# Side-chain replacements in a minibinder against a Bacillota S9 peptidase

The target was a Bacillota protein containing a peptidase S9 prolyl oligopeptidase catalytic domain.

Target sequence: MPFETKESQWNGYQRLDFQSDGHSALIIRPKENAKGNPWVWRAEFFGAFDWADRELLSRGWHIGYAQYSNLYGCPAAVEGMRSFYRQVTEELGLSPKPSIFGFSRGGLYTVNYAAAYPDSVSSLYLDAAVLDIRSWPGGKYTGIGSPQCWQECLQCYGLTEESVKNFRGNPLDHAAALAKAGIPVIAVAGDADEIVPYPENTEIFERVYRQNGGQIQVILKPGVGHHPHSLEDPEAIVGFIIEAFAEAFAGSRDSK

Starting binder, 84 residues: MSDYDVSNPAFREEAVELARLTLGGRVEFDIALYFEKGSEDMVEDFLFTLVALGRRARRTGNLEEFANSEEAKAIARELREIVR

The target site consisted mostly of loops. One, E44 to D50, presented the aromatic F45, F46 and F49, and another, G225 to H229, was rich in histidine. Nearby lay S104, R105, W51 and R54, and the strand residues W10, R15 and Y65.

All structures and binding outcomes described here were computed rather than measured. Each variant was compared with the reference, the best design up to that point. The first reference was the starting binder, which could not be placed reliably on the target.

## E40→F/D41→G/E78→Q

This variant removed acids from binder helices 3 and 5, none with a known target partner. The modelled interface deteriorated. Placement remained uncertain, so no contact could explain the result.

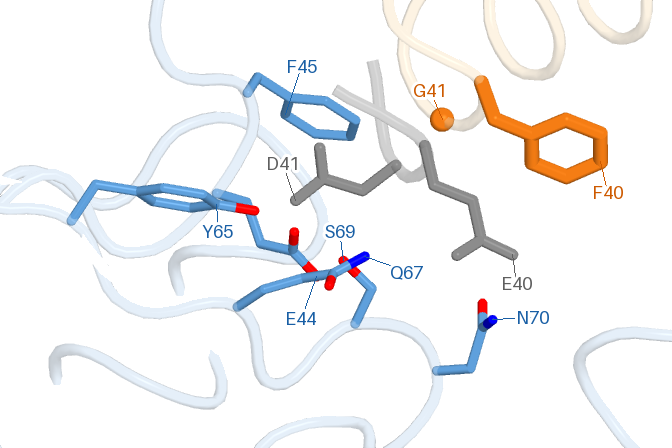
Binder D41→G and E40→F near target E44, F45 and Y65, with old side chains gray, new ones orange and target residues blue. Throughout, dashed lines are the polar contacts of just the one model drawn; the description keeps to bonds found in a majority of the models.

## E36→S/E40→D/E71→T

Glutamates in binder helices 2, 3 and 5, whose contacts were likewise unknown, became shorter polar residues. The combination was predicted to be damaging, and again no dependable binding mode emerged.

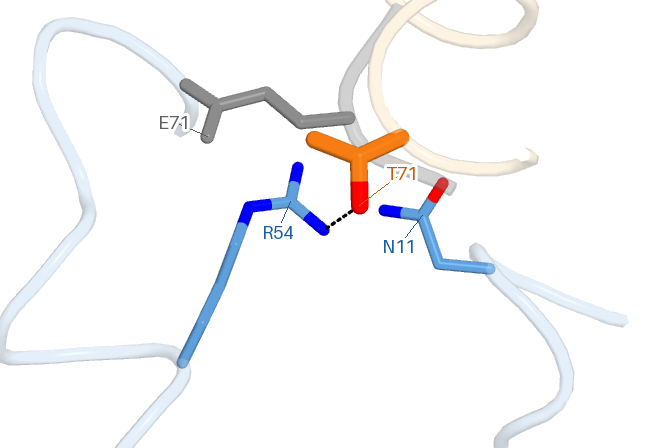
Binder E71→T with target N11 and R54, the old binder laid onto the new pose.

## F46→P/E71→F/E78→R

Binder F46 in helix 3 and the two glutamates in helix 5 had no established partners. With these replacements the modelled interface deteriorated and stayed ill-defined. Proline lacks the backbone NH that a helix needs and may have disturbed helix 3, though its effect was not isolated.

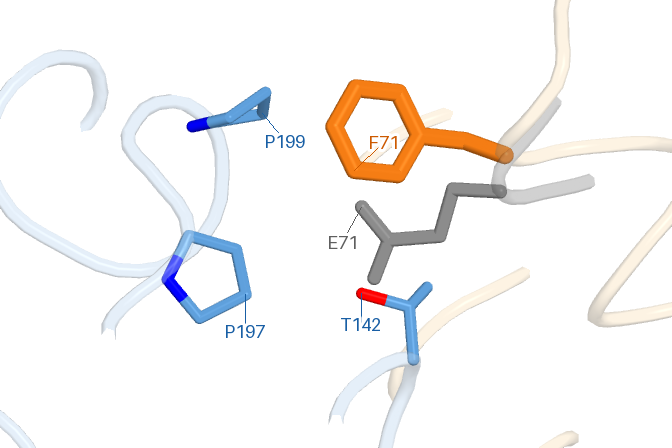
Binder E71→F with target T142, P197 and P199, the old binder laid onto the new pose.

## D41→Q/F48→Y/E78→D

These fairly conservative replacements fell in binder helices 3 and 5, at positions without assignable contacts. They were predicted to be damaging. With the binder's position still unresolved, the cause was unclear.

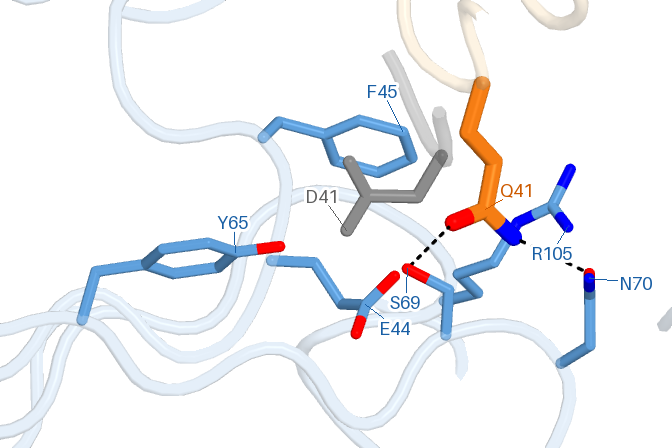
Binder D41→Q near target E44, F45, Y65 and S69.

## S39→T/D41→R/E71→L

This variant added a methyl group in the binder loop before helix 3, reversed the charge at 41 and made 71 hydrophobic. What the old residues touched was unknown. The modelled interface deteriorated, with no trustworthy pose to interpret, and the starting binder remained the reference.

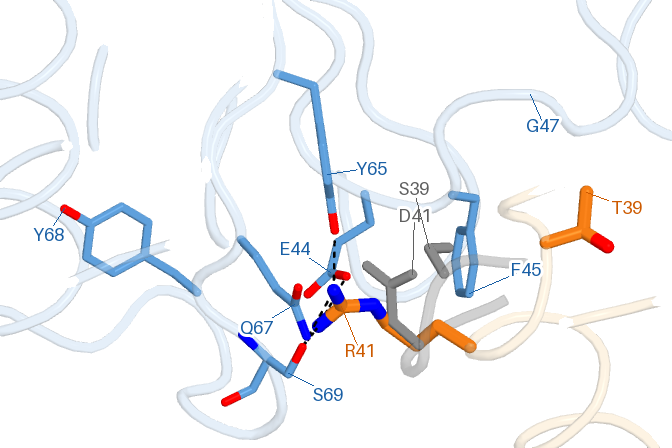
Binder D41→R and S39→T near target E44, F45, Y65 and S69.

## E40→H/F46→L/E78→Y

Two binder acids and a phenylalanine, all without defined contacts, were replaced across helices 3 and 5. The modelled interface improved greatly, and a credible pose appeared. Binder L46 packed against target H227 and binder Y78 against target A48 and F49, while binder H40 found no lasting partner. Nonpolar packing against both loops may have settled the binder, but no single replacement could be credited. This variant became the reference.

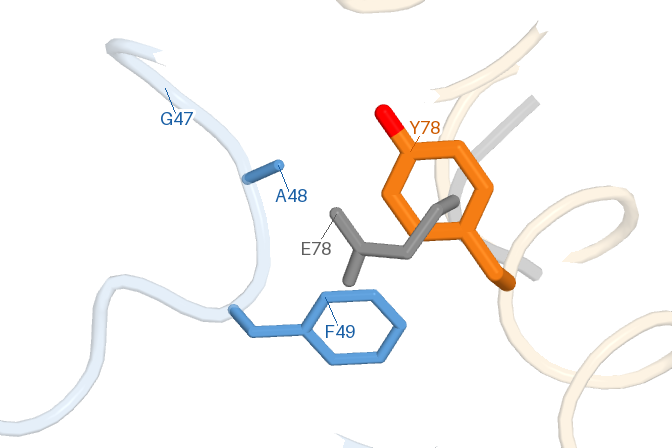
Binder E78→Y beside target G47, A48 and F49.

## T49→D/E81→R

Binder T49 in helix 3 rested against target H227, while binder E81 in helix 5 made no persistent contact. The pair was predicted to be severely damaging. The binder could no longer be placed reliably, leaving no new contacts to explain why, and the reference was kept.

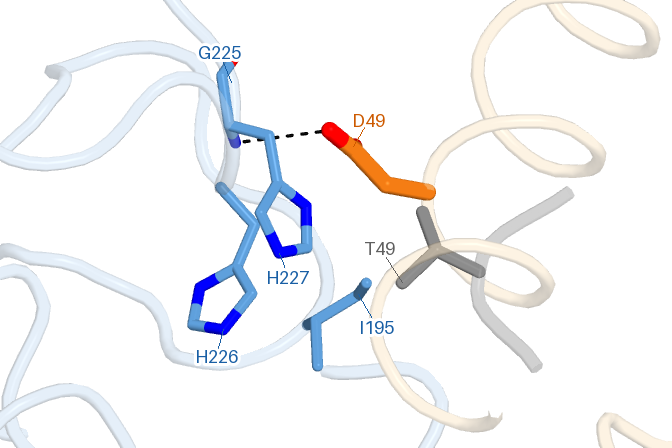
Binder T49→D near target I195, H226 and H227.

## D45→F/Y78→E

Binder D45 in helix 3 lay against target F45 and formed a salt bridge with target R105. Binder Y78 covered target A48 and F49. Replacing both was predicted to be advantageous.

The pose shifted, and the new binder F45 packed among target F45, S104, H227 and H229. An aromatic ring plausibly filled this ring-lined space well enough to outweigh the lost salt bridge. The restored binder E78 kept the packing at its position and hydrogen-bonded to the target F49 backbone, despite the like charge of target D50 nearby.

Elsewhere, the backbones of binder E36 and K37 gained hydrogen bonds to target R15 and W10 respectively, and K37 also bonded to target N11. Some packing was lost, including binder L46 against target H227. Both replacements were carried forward.

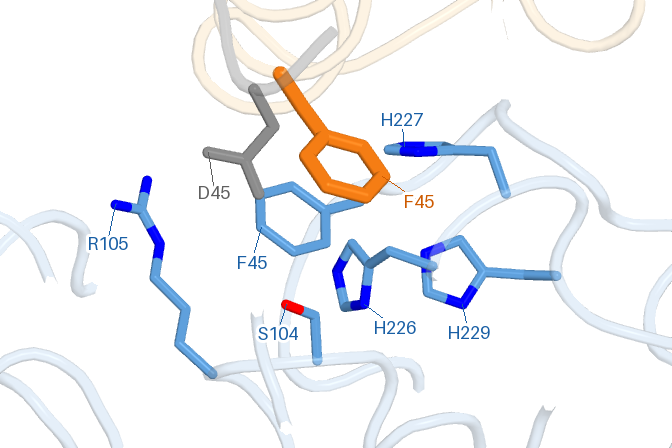
Binder D45→F among target F45, S104, R105, H227 and H229.

## T49→D/R80→L/E81→R

Binder T49 had packed against target H227, whereas R80 and E81 in binder helix 5 had no regular partners. The modelled interface improved, making this variant the reference.

Binder D49 both packed against and hydrogen-bonded to target H227. Binder R81 formed a salt bridge with target D50 and leaned on target W51, although target R54 was close. Binder L80 stayed out of steady contact, and binder E71 moved its hydrogen bond from target H227 to the H226 backbone.

The new polar pairings probably helped, yet the same replacements at 49 and 81 had been damaging before. Their value apparently depended on context: the changes at 45 and 78, the accompanying L80, or both.

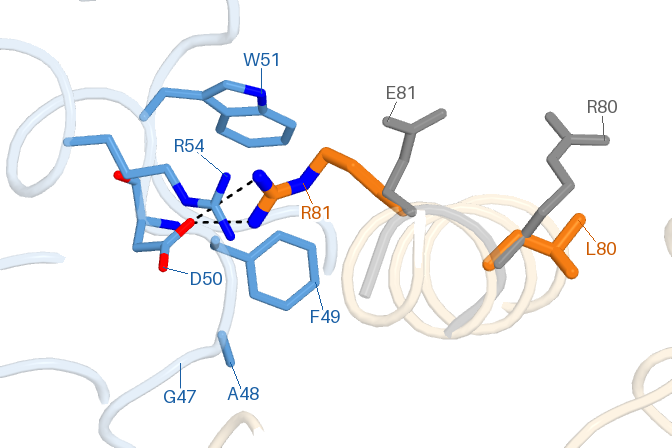
Binder E81→R and R80→L near target D50, W51 and R54.

## Y4→I/S39→D/R56→H

Binder S39 hydrogen-bonded to the target F46 backbone, partly through its own backbone, and packed against target Y65. Binder R56 in helix 3 only grazed target I144 and E194, and the loop residue Y4 had no stable contact. The modelled interface deteriorated sharply.

In a shifted pose, binder H56 packed on target I144, but neither I4 nor D39 engaged the target. The bonds from binder E36 and K37 also disappeared. A charged aspartate may have fitted poorly where serine had tucked against the target backbone.

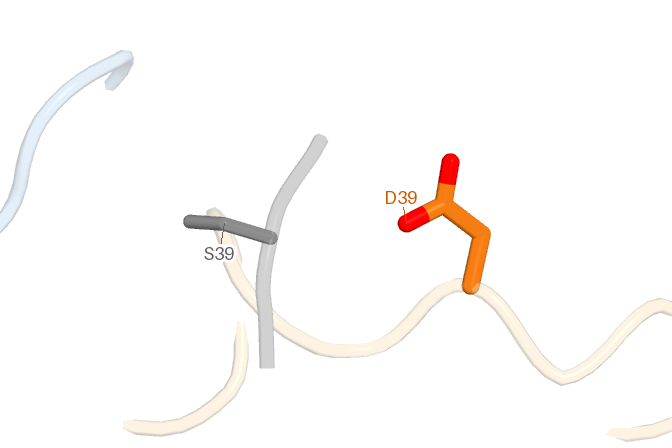
Binder S39→D, the old binder laid onto the new pose, with no target residue close enough to be drawn.

## F45→S/E71→T/A74→D

Binder F45 sat among target F45, S104, H227 and H229. In binder helix 5, E71 touched target G225, H226 and H227, and A74 packed against target H227 and P228. These replacements were predicted to be highly damaging.

The binder moved. Its S45 hydrogen-bonded to target R105 but kept only target F45 as a packing partner. Binder T71 bonded to target E194 instead, D74 lost target P228, and the E36 and K37 bonds went. The new polar contacts apparently could not make up for the reduced fit against the histidine loop.

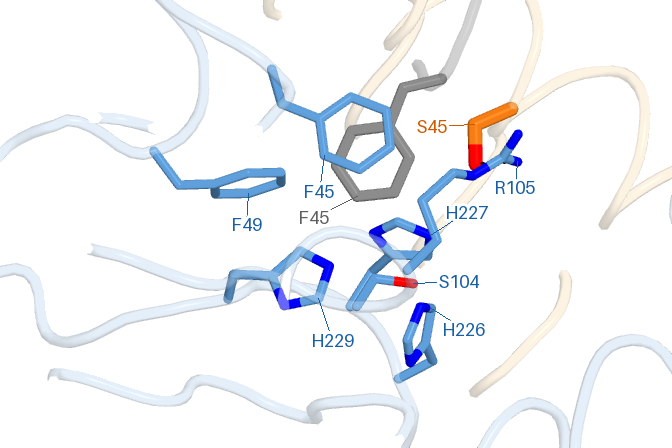
Binder F45→S among target F45, S104, R105, H227 and H229.

## E36→M/F45→V/E78→Y

The binder E36 backbone bonded to target R15, binder F45 occupied its ring-lined space, and binder E78 packed on and bonded to target F49. A large deterioration of the modelled interface followed.

The pose changed, leaving binder M36 without a partner and V45 packing only on target F45. Binder Y78 bonded to the target G47 and A48 backbone, but hydrogen bonds from binder K37 and S39 were lost. Valine was probably too short to reach the histidines.

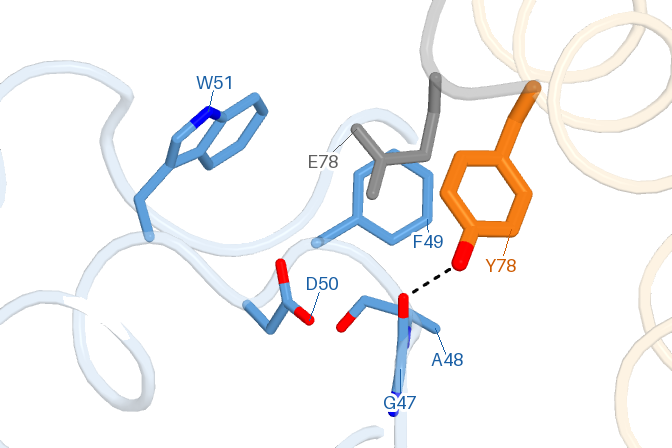
Binder E78→Y beside target G47, A48, F49 and D50.

## D49→N/I75→Y/R81→F

Binder D49 and I75, from helices 3 and 5, both contacted target H227, while binder R81 paired with target D50. The variant was predicted to be very damaging and had no reliable pose. Losing the salt bridge or crowding target H227 with tyrosine could have contributed, but neither could be confirmed.

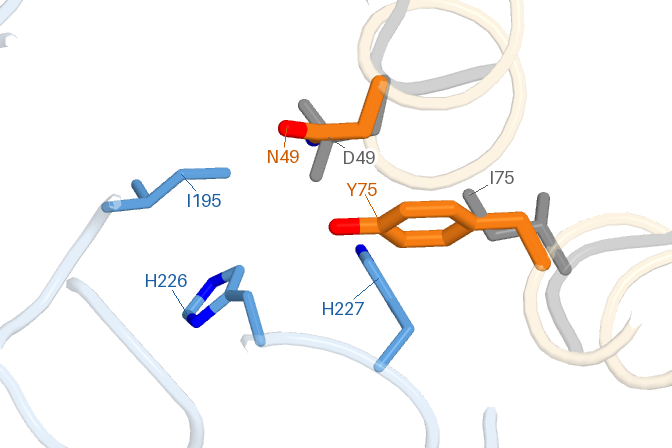
Binder D49→N and I75→Y near target I195, H226 and H227, the variant laid onto the reference pose.

## F45→L/R56→Q/E71→L

Binder F45 and E71 both lay against the target's histidine loop, and binder R56 brushed target I144 and E194. The modelled interface deteriorated greatly, to the point that placement became uncertain. Leucine offers neither a flat ring at 45 nor a hydrogen-bonding side chain at 71, and either loss may have mattered.

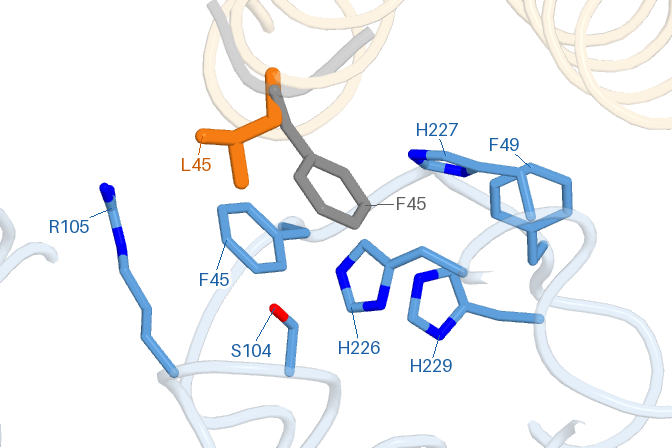
Binder F45→L among target F45, S104, H227 and H229, the variant laid onto the reference pose.

## S39→L/F45→Y/R81→W

Binder S39 gripped the target F46 backbone, binder F45 packed between target F45 and the histidines, and binder R81 engaged target D50 and W51. Together the replacements were predicted to be strongly damaging.

Binder Y45 preserved the ring's packing and added hydrogen bonds to target H226 and H229. However, binder L39 only skimmed target F46, binder W81 scarcely reached target R54, and the E36 and K37 bonds vanished. These losses seemed a likelier cause than the tyrosine.

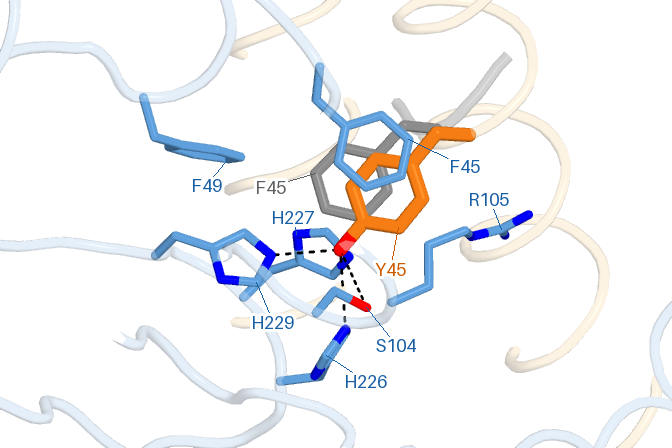
Binder F45→Y among target F45, S104, H226, H227 and H229.

## A74→Y/E78→Y

Binder A74 fitted against target H227 and P228, and binder E78, one helical turn away, contacted target F49. The modelled interface deteriorated steeply.

Both tyrosines packed on target F49. Binder Y74 kept target P228 but lost H227, and Y78 bonded to the target G47 and F49 backbone. The pose shifted, and the E36 and K37 bonds were lost. The added bulk may have displaced helix 5, although Y78 had been accommodated in an earlier reference.

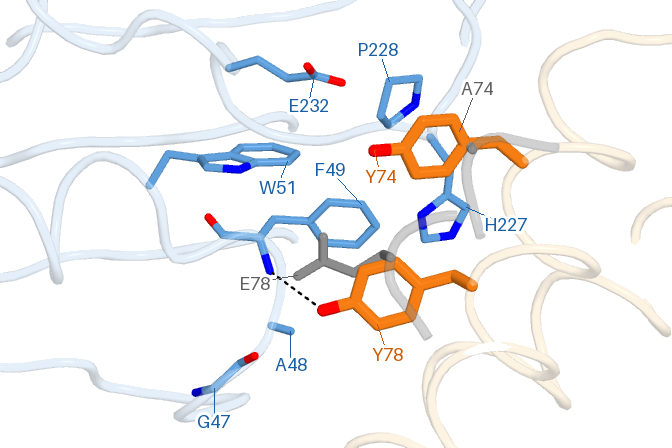
Binder A74→Y and E78→Y near target F49, H227 and P228.

## The best design and what the target wants

The best design was the T49→D/R80→L/E81→R variant, whose modelled interface was confidently placed and greatly improved over the start. In all it carried E40→H/D45→F/F46→L/T49→D/R80→L/E81→R, with position 78 back at glutamate.

Final binder: MSDYDVSNPAFREEAVELARLTLGGRVEFDIALYFEKGSHDMVEFLLFDLVALGRRARRTGNLEEFANSEEAKAIARELLRIVR

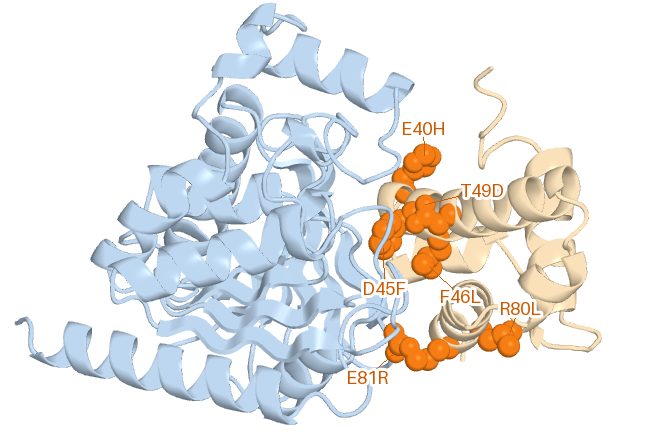
The final complex, with the target pale blue, the binder pale orange and side chains that differ from the start as orange spheres.

Because replacements always came in groups, preferences at single positions remained inferences. In binder helix 3, the predictions favored an aromatic ring at 45, reaching target F45, S104, H227 and H229. Beside it, the nonpolar M42 and L46 covered the target's F45 to F49 loop, and D41 hydrogen-bonded to target Y65, S69 and the F45 backbone.

Around target H227, the predictions favored a hydrogen-bonding aspartate at binder 49, at least in the final context, with glutamate at 71, a small alanine at 74 and an aliphatic isoleucine at 75. Further along helix 5, they favored glutamate at 78 against target F49 and arginine at 81 to pair with target D50. At the other edge, they favored a small serine at binder 39 against the target F46 backbone, and a pose that let binder E36 and K37 reach target R15, W10 and N11.

The predictions argued against smaller, non-aromatic residues at binder 45, aspartate or leucine at 39, bulk at 74 or 75, and aromatics in place of R81. New local contacts repeatedly failed to compensate when the hydrogen bonds from the binder's 36 to 39 segment were lost.